Interviewer: The target is a Myb-like domain-containing protein from Pentapetalae.

Target sequence: MASMSSHGSGTWTVTQNKAFEKALAVYDQDTPDRWLNVAKAVGGKTAEEVKRHYALLVEDVKFIESGQVPFPYRTSGGGNQG

Starting binder: QEIERVQAEVEQLLRIIKNYRAIVILKILQKKVRAIRASGASERERRKFVKLAEKYIRYAKAAN

Predicted structure:
Amino acid sequence: MASMSSHGSGTWTVTQNKAFEKALAVYDQDTPDRWLNVAKAVGGKTAEEVKRHYALLVEDVKFIESGQVPFPYRTSGGGNQG
Amino acid sequence: QEIERVQAEVEQLLRIIKNYRAIVILKILQKKVRAIRASGASERERRKFVKLAEKYIRYAKAAN
């Protein structure tokens, strides 16, 4: 019997992340319908899930404003703990 | 005048940059530029904003 795994909650595929970023570029106004429209464009995510995912992006943006660099996408070569 | 330069640079970058995350960051900055231009912000506040905007622009270029 085949195992049914996920219902599209909690995890984001590469395709979903690309659709998310594209939708944010299109739906860039803080209207009440923003997150519903973004969720429709992503597919498989609710408005609440896309809003939460956006909060992670905003944390990266806040690092820009504070002068701190967010964790880089690529692997860091220098191991400095402290 | 410095804010007008920032606005023009953001508009130019939005025509070139293809990475959607970078586009989102620049659109966030563009909203901030419009807000400060519409406000009664002092020259001191405008200068602080220009320094912040340069950080956004640098990040967006690196992300592209």
């Amino acid at each position: 019997m085949a195992s049914m795994s996920s219902h599209g909650s909690g995890t984001w595929t590469v395709t979903q992340n690309k659709a998310f970023e594209k939708a944010l570029a299109v739906y860039d106004q803080d209207t009440p319908d923003r997150w519903l429209n973004v969720a429709k464009a992503v597919g498989g995510k609710t408005a609440e899930e896309v809003k939460r995912h956006y909060a992670l992006l905003v944390e990266d943006v806040k690092f820009i404003e504070s002068g701190q660099v967010p964790f880089p996408y690529r692997t860091s070569g220098g191991g400095n703990q402290g | 005048q410095e804010i007008e330069r920032v606005q023009a640079e953001v508009e130019q970058l939005l025509r070139i940059i293809k990475n959607y995350r970078a586009i989102v960051i620049l659109k966030i900055l563009q909203k901030k530029v419009r807000a400060i231009r519409a406000s009664g912000a002092s020259e001191r506040e405008r200068r602080k904003f220009v320094k912040l905007a340069e950080k956004y622009i640098r990040y967006a270029k690196a992300a592209n």

Designer: All structures and binding effects here are computed predictions, with no experimental test behind them.

Interviewer: What happens with Tyr20 to Pro and Val24 to Ile, in the binder's second helix?

Designer: Tyr20 rests against target Glu21 and Lys22, and Val24 against target Leu24 and Ala25. The pair is predicted to impair binding. No reliable pose emerges; proline may disturb the helix, though its effect isn't isolated.

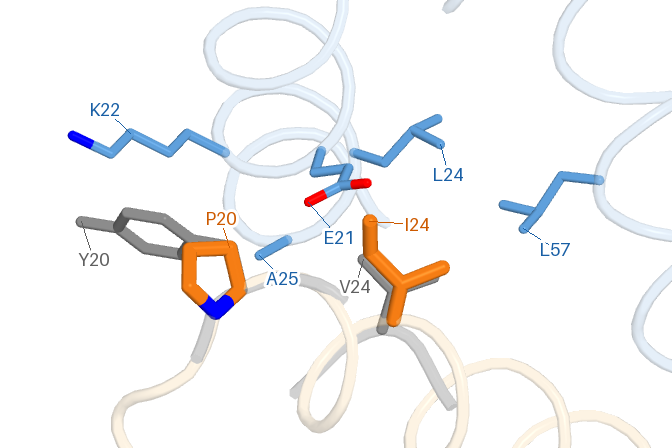
Tyr20 to Pro and Val24 to Ile near target Glu21, Lys22, Leu24 and Ala25, with old side chains gray, new ones orange and target residues blue. Here and below, any dashes link polar atoms that lie close in one sampled model; some don't hold up in repeat predictions, and the text doesn't count them.

Interviewer: And Tyr20 to Gly with Lys27 to Ala?

Designer: Lys27, two turns beyond Tyr20, forms a salt bridge with target Asp28 and a hydrogen bond to the target's Ala25 backbone. This step is predicted to impair binding too. The placement is uncertain, plausibly because both contacting side chains are stripped away.

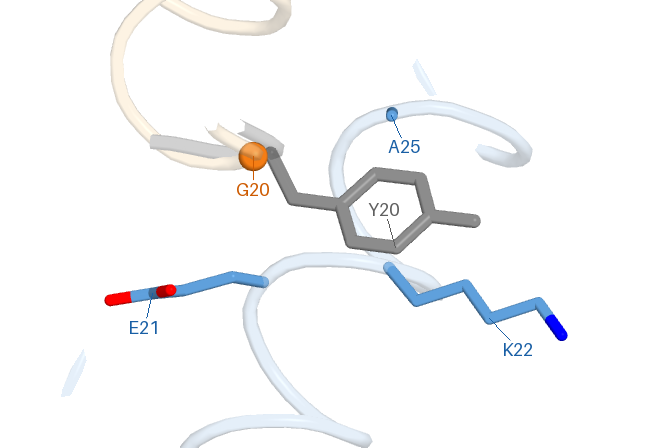
Tyr20 to Gly, overlaid on the parent's pose, near target Glu21 and Lys22.

Interviewer: What about Lys32 to Arg and Lys55 to Leu?

Designer: Lys32 pairs with target Glu65, while Lys55, in the third helix, touches target Ile64. Binding is predicted to be impaired. Arginine keeps the charge, and without a dependable pose the cause is unclear.

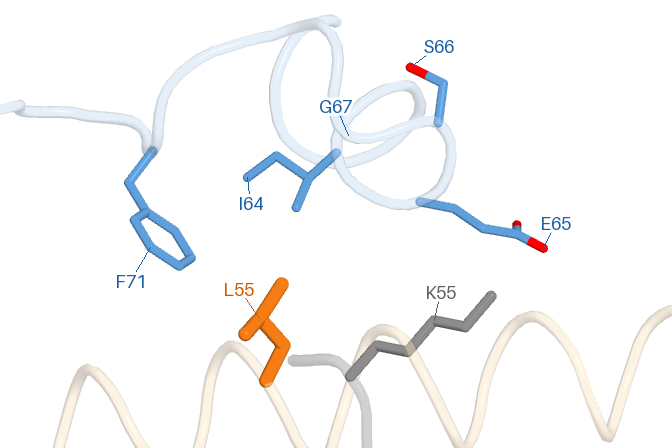
Lys55 to Leu near target Ile64 and Glu65.

Interviewer: Arg21 to Lys with Arg47 to Gln?

Designer: Binder Arg21 lies against target Glu21; Arg47, in the third helix, has no lasting target contact. The mutations are predicted to impair binding, leaving no trustworthy structure to explain why.

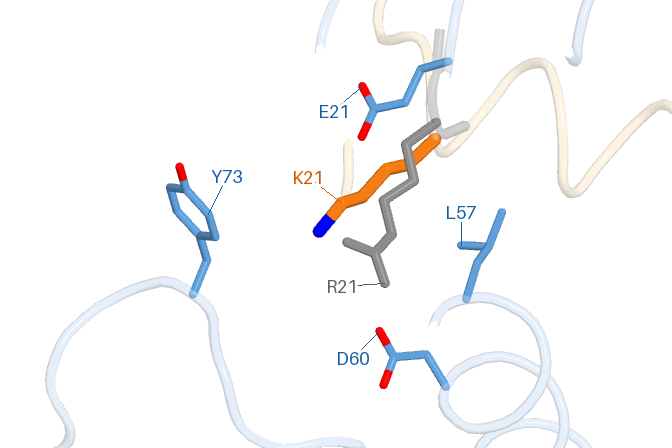
Arg21 to Lys, overlaid on the parent's pose, near target Glu21 and Asp60.

Interviewer: How do Lys27 to Gly and Lys55 to Arg fare?

Designer: Lys27 holds target Ala25 and Asp28, and Lys55 meets target Ile64. The prediction is impaired binding, with no settled pose. Glycine cannot form the salt bridge and may loosen the helix.

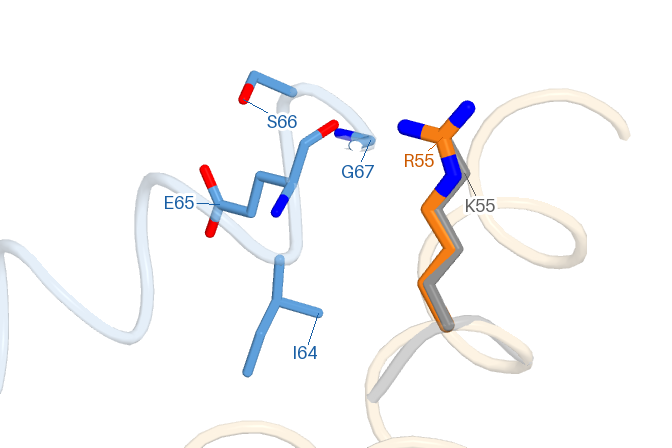
Lys55 to Arg, overlaid on the parent's pose, near target Ile64 and Glu65.

Interviewer: And Arg46 to Ile with Leu52 to Ile, in the third helix?

Designer: Only Leu52 steadily touches the target, at Glu65. This step is predicted to improve binding and becomes the parent. Ile52 touches the same residue and Ile46 has no steady partner, so contacts don't explain the gain.

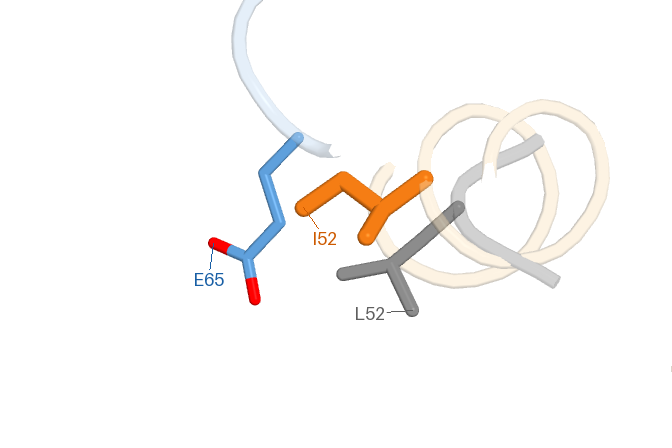
Leu52 to Ile beside target Glu65.

Interviewer: Gln1 to Ser with Tyr59 to Phe?

Designer: Gln1, at the binder's tip, has no stable target contact; Tyr59, in the third helix, sits on target Ile64 and Pro70. The pair is predicted to improve binding and is carried forward. Phenylalanine keeps both nonpolar partners, leaving the reason open.

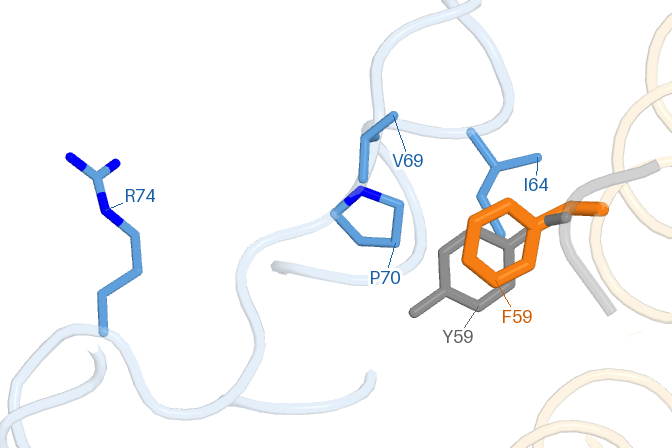
Tyr59 to Phe against target Ile64 and Pro70.

Interviewer: What about Arg21 to Glu and Lys32 to Asn?

Designer: In this parent they form salt bridges with target Glu21 and Glu65, respectively. The step is predicted to impair binding severely. No credible pose remains, probably because reversing one charge and removing another suits these acidic partners poorly.

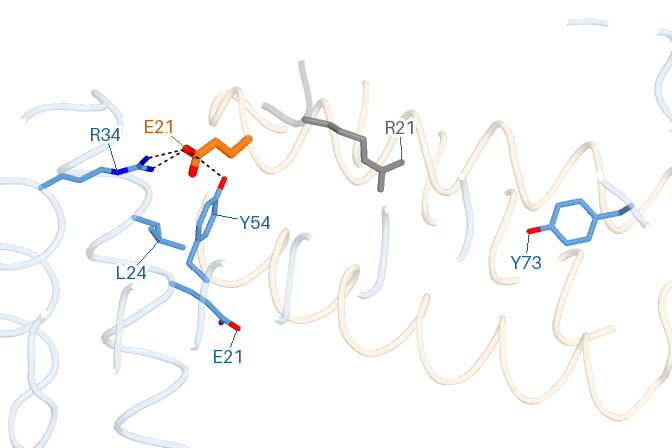
Arg21 to Glu near target Glu21, Leu24 and Tyr54.

Interviewer: Arg21 to Lys with Phe59 to Met?

Designer: Arg21 pairs with target Glu21, and Phe59 covers target Ile64 and Pro70. Binding is predicted to be greatly impaired. The pose is unresolved; flexible methionine may replace a flat ring poorly, but lysine could contribute.

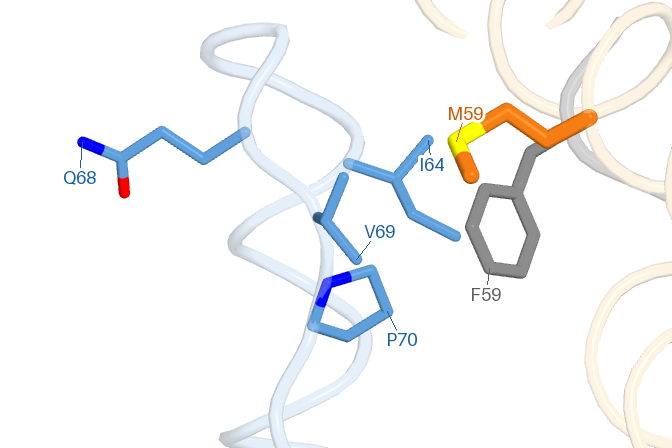
Phe59 to Met, overlaid on the parent's pose, near target Ile64 and Pro70.

Interviewer: And Val24 to Ala with Lys27 to Arg?

Designer: Val24 nestles among target Glu21, Leu24 and Ala25, while Lys27 reaches target Ala25 and Asp28. These mutations are predicted to impair binding sharply. There is no reliable pose, perhaps because alanine leaves valine's space underfilled.

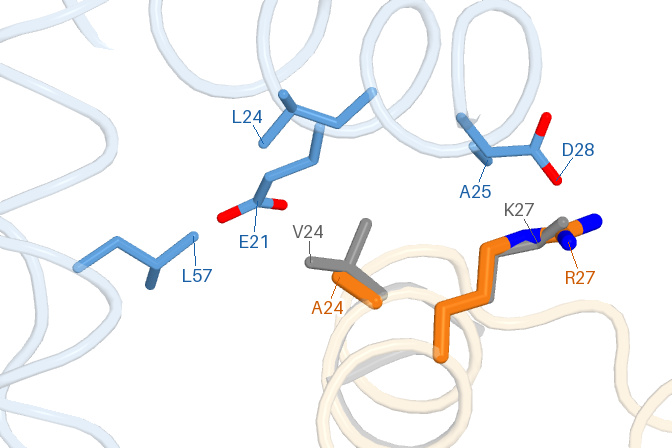
Val24 to Ala and Lys27 to Arg, overlaid on the parent's pose, near target Leu24, Ala25 and Asp28.

Interviewer: What do Tyr20 to Asp and Phe59 to Tyr do?

Designer: Tyr20 touches target Glu21 and Lys22, and Phe59 target Ile64 and Pro70. The pair is predicted to impair binding. Those contacts survive, and binder Lys27 trades packing against target Ala25 for a backbone hydrogen bond. Aspartate may be unwelcome beside the target's acidic Glu21.

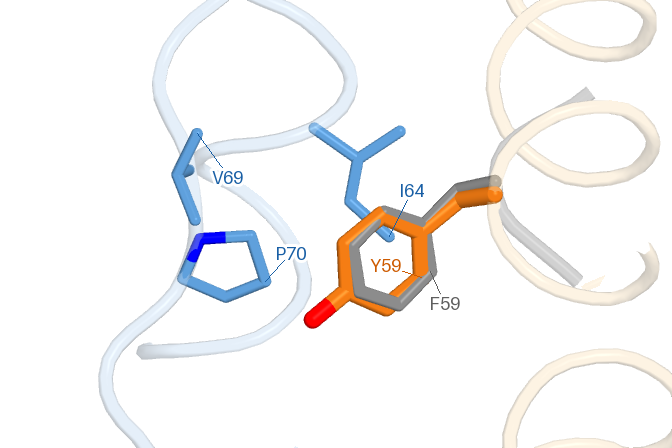
Phe59 to Tyr beside target Ile64 and Pro70.

Interviewer: Suppose Phe59 to Tyr comes with Ile23 to Glu?

Designer: Ile23 leans on target Ala25, with Phe59 on its usual patch. This is predicted to impair binding heavily. No clear pose emerges; glutamate may put a charge where nonpolar packing is preferred.

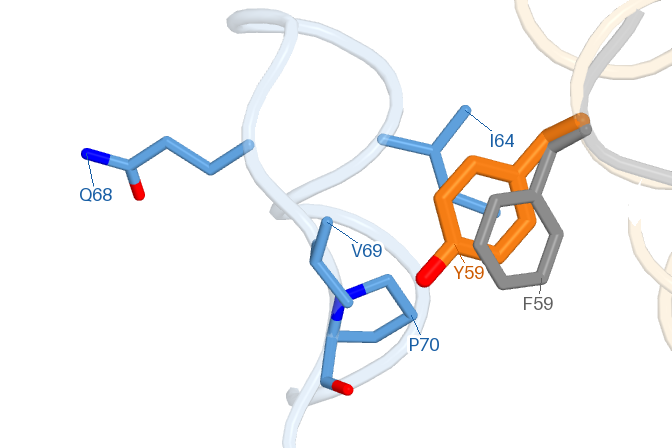
Phe59 to Tyr, overlaid on the parent's pose, near target Ile64 and Pro70.

Interviewer: Val24 to Lys with Tyr56 to Arg?

Designer: Val24 sits by target Leu24 and Ala25. Tyr56 contacts target Val61 and Ile64 and hydrogen-bonds to target Glu65. A large impairment of binding is predicted, without a dependable pose. Long, charged side chains probably suit these largely nonpolar spots badly.

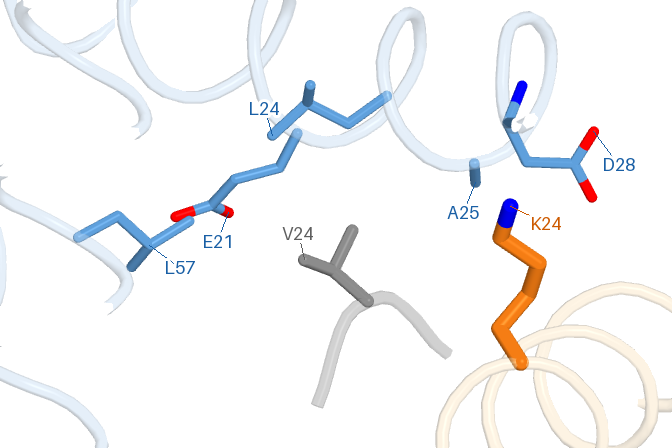
Val24 to Lys, overlaid on the parent's pose, near target Leu24 and Ala25.

Interviewer: And Lys55 to Asn with Phe59 to Tyr?

Designer: Lys55 now lies against target Glu65 and hydrogen-bonds to its backbone; Phe59 still covers target Ile64 and Pro70. The step is predicted to improve binding, giving a new parent. Asn55 keeps the bond and touches target Gly67, while Tyr59 retains the ring's partners. Binder Lys27 again swaps packing for a bond to target Ala25, and Tyr56 loses target Ile64. The shorter asparagine may fit better where the target's helix ends.

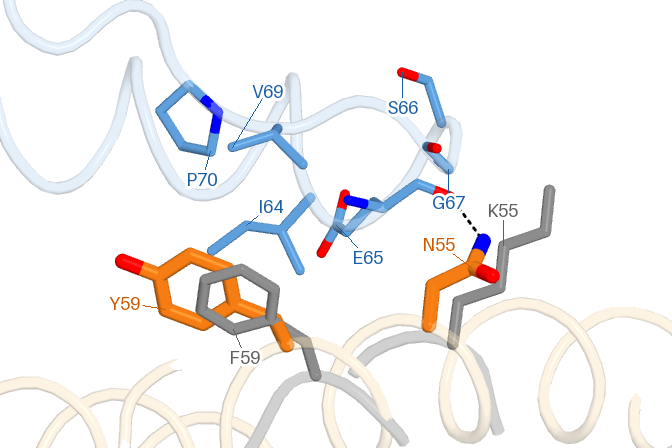
Lys55 to Asn and Phe59 to Tyr near target Ile64, Glu65, Gly67 and Pro70.

Interviewer: What about Ile28 to Arg and Ile52 to Leu?

Designer: Ile28, in the second helix, only grazes target Tyr54 and Val61; Ile52 meets target Glu65. The pair is predicted to impair binding strongly. Leu52 keeps its partner, and Arg28 reaches target Val61 and forms a salt bridge with Glu65. But the binder shifts: its Tyr20 moves toward target Asn17, Phe20 and His53, and its Arg21 loses target Glu21. Accommodating the new charge may cost more than it returns.

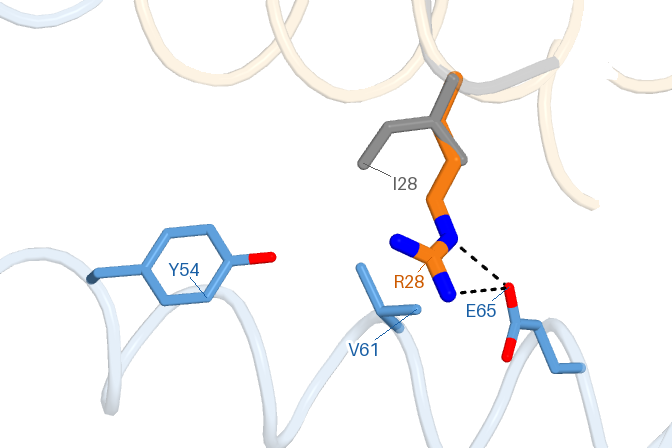
Ile28 to Arg, with the parent overlaid on the new pose, near target Tyr54, Val61 and Glu65.

Interviewer: Tyr20 to Pro with Asn55 to Lys?

Designer: Tyr20 contacts target Glu21 and Lys22, and Asn55 target Glu65 and Gly67. Binding is predicted to be severely impaired. Pro20 keeps both partners, but Lys55 gives up target Gly67. Binder Lys31 loses its bond to the target's Asp28 backbone, although Tyr56 regains target Ile64. Helix strain from proline is a plausible contributor.

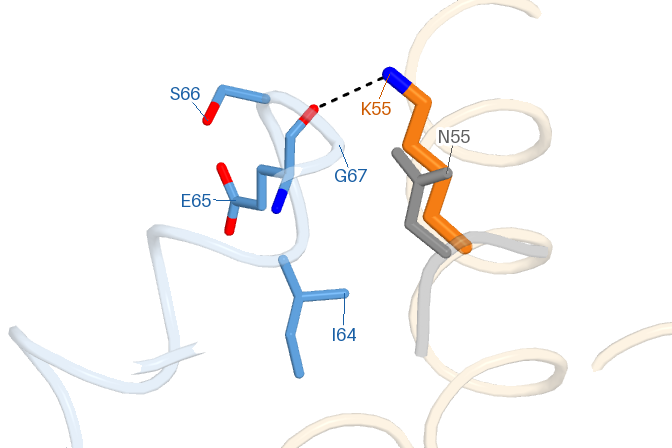
Asn55 to Lys near target Glu65 and Gly67.

Interviewer: And Arg21 to Phe with Ile52 to Asn?

Designer: Arg21 now bridges to target Glu21 and Asp60, while Ile52 rests on target Glu65. The mutations are predicted to impair binding greatly. The pose is uncertain, possibly because phenylalanine cannot pair with either acid.

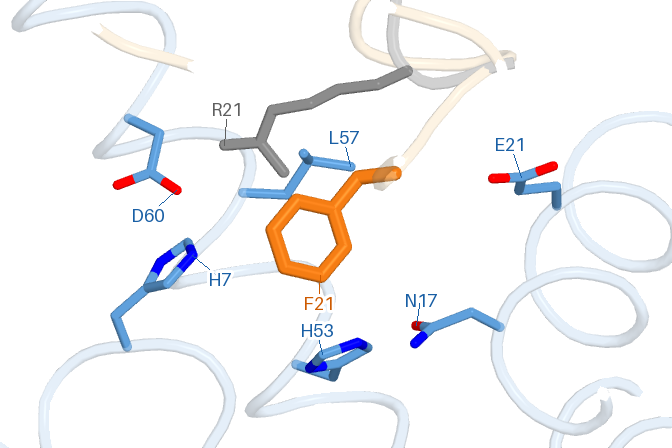
Arg21 to Phe near target Glu21, Leu57 and Asp60.

Interviewer: Arg21 to Lys with Ile28 to Val?

Designer: Arg21 holds those same acids, and Ile28 skims target Tyr54 and Val61. Predicted binding is essentially unchanged, so the parent stays. Lys21 touches target Glu21 and Leu57 and keeps the Asp60 salt bridge, while Val28 merely brushes target Tyr54. Binder Asn55 leaves target Gly67 and, along with Tyr56, picks up target Ile64. The retained charge may suffice in this setting.

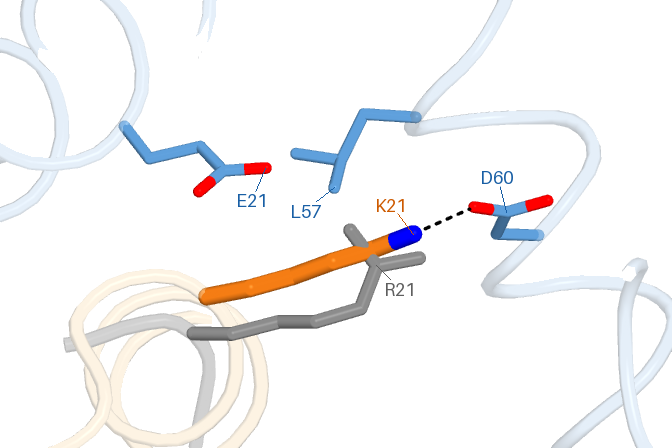
Arg21 to Lys near target Glu21, Leu57 and Asp60.

Interviewer: What about Ile28 to Phe and Ala63 to Ile?

Designer: Ile28 scarcely reaches target Tyr54 and Val61, and Ala63, in the third helix, has no steady target contact. This step is predicted to improve binding and is kept. Phe28 packs against target Tyr54, Leu57, Val58 and Val61, while Ile63 gains no partner. Binder Tyr20 adds target Ala25, and Lys27 loses its backbone bond there and its packing against target Asp28. The ring probably fills a hydrophobic patch, though neither mutation is tested alone.

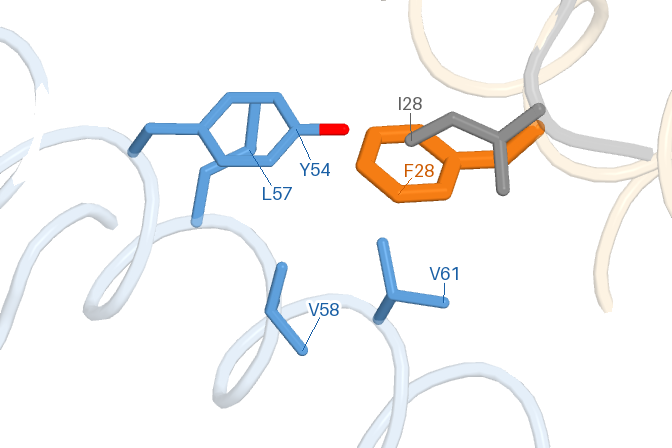
Ile28 to Phe against target Tyr54, Leu57, Val58 and Val61.

Interviewer: Which design comes out best overall?

Designer: That one, which has a confidently modeled interface and is predicted to bind far better than the start. It carries Gln1 to Ser, Ile28 to Phe, Arg46 to Ile, Leu52 to Ile, Lys55 to Asn and Ala63 to Ile, with position 59 back at tyrosine.

Its sequence: SEIERVQAEVEQLLRIIKNYRAIVILKFLQKKVRAIRASGASEREIRKFVKIAENYIRYAKAIN

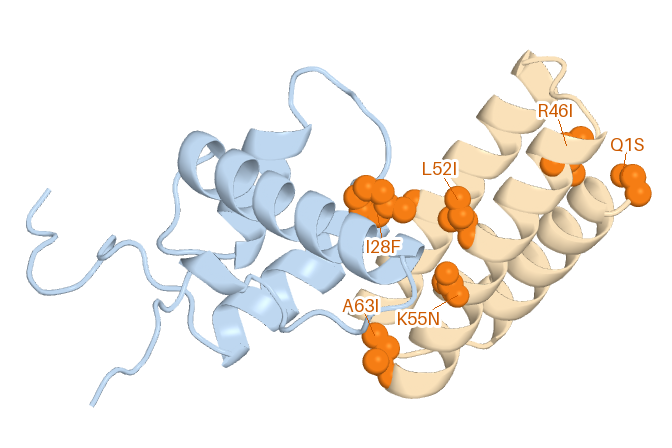
The final complex, with the target pale blue, the binder pale orange and side chains that differ from the start as orange spheres.

Interviewer: So what does this target want from a binder?

Designer: The predictions favor a hydrophobic center: an aromatic ring at binder position 28 against target Tyr54, Leu57, Val58 and Val61, with valine at 24 against target Leu24 and Ala25. They also favor tyrosine at 20 over target Glu21 and Lys22, tyrosine at 56 by target Val61 and Glu65, and either tyrosine or phenylalanine at 59 on target Ile64 and Pro70.

Around that center, they favor positive charges facing the target's acids: Arg21 toward Glu21 and Asp60, Lys27 toward Asp28, and Lys32 toward Glu65. Binder Ile52 and Asn55 suit the target's helix end near Glu65 and Gly67.

They disfavor proline or glycine in the binder's second helix, acids at 20, 21 or 23, and positive charges at 24, 28 or 56. Because the mutations all come in pairs, each single-position preference remains an inference.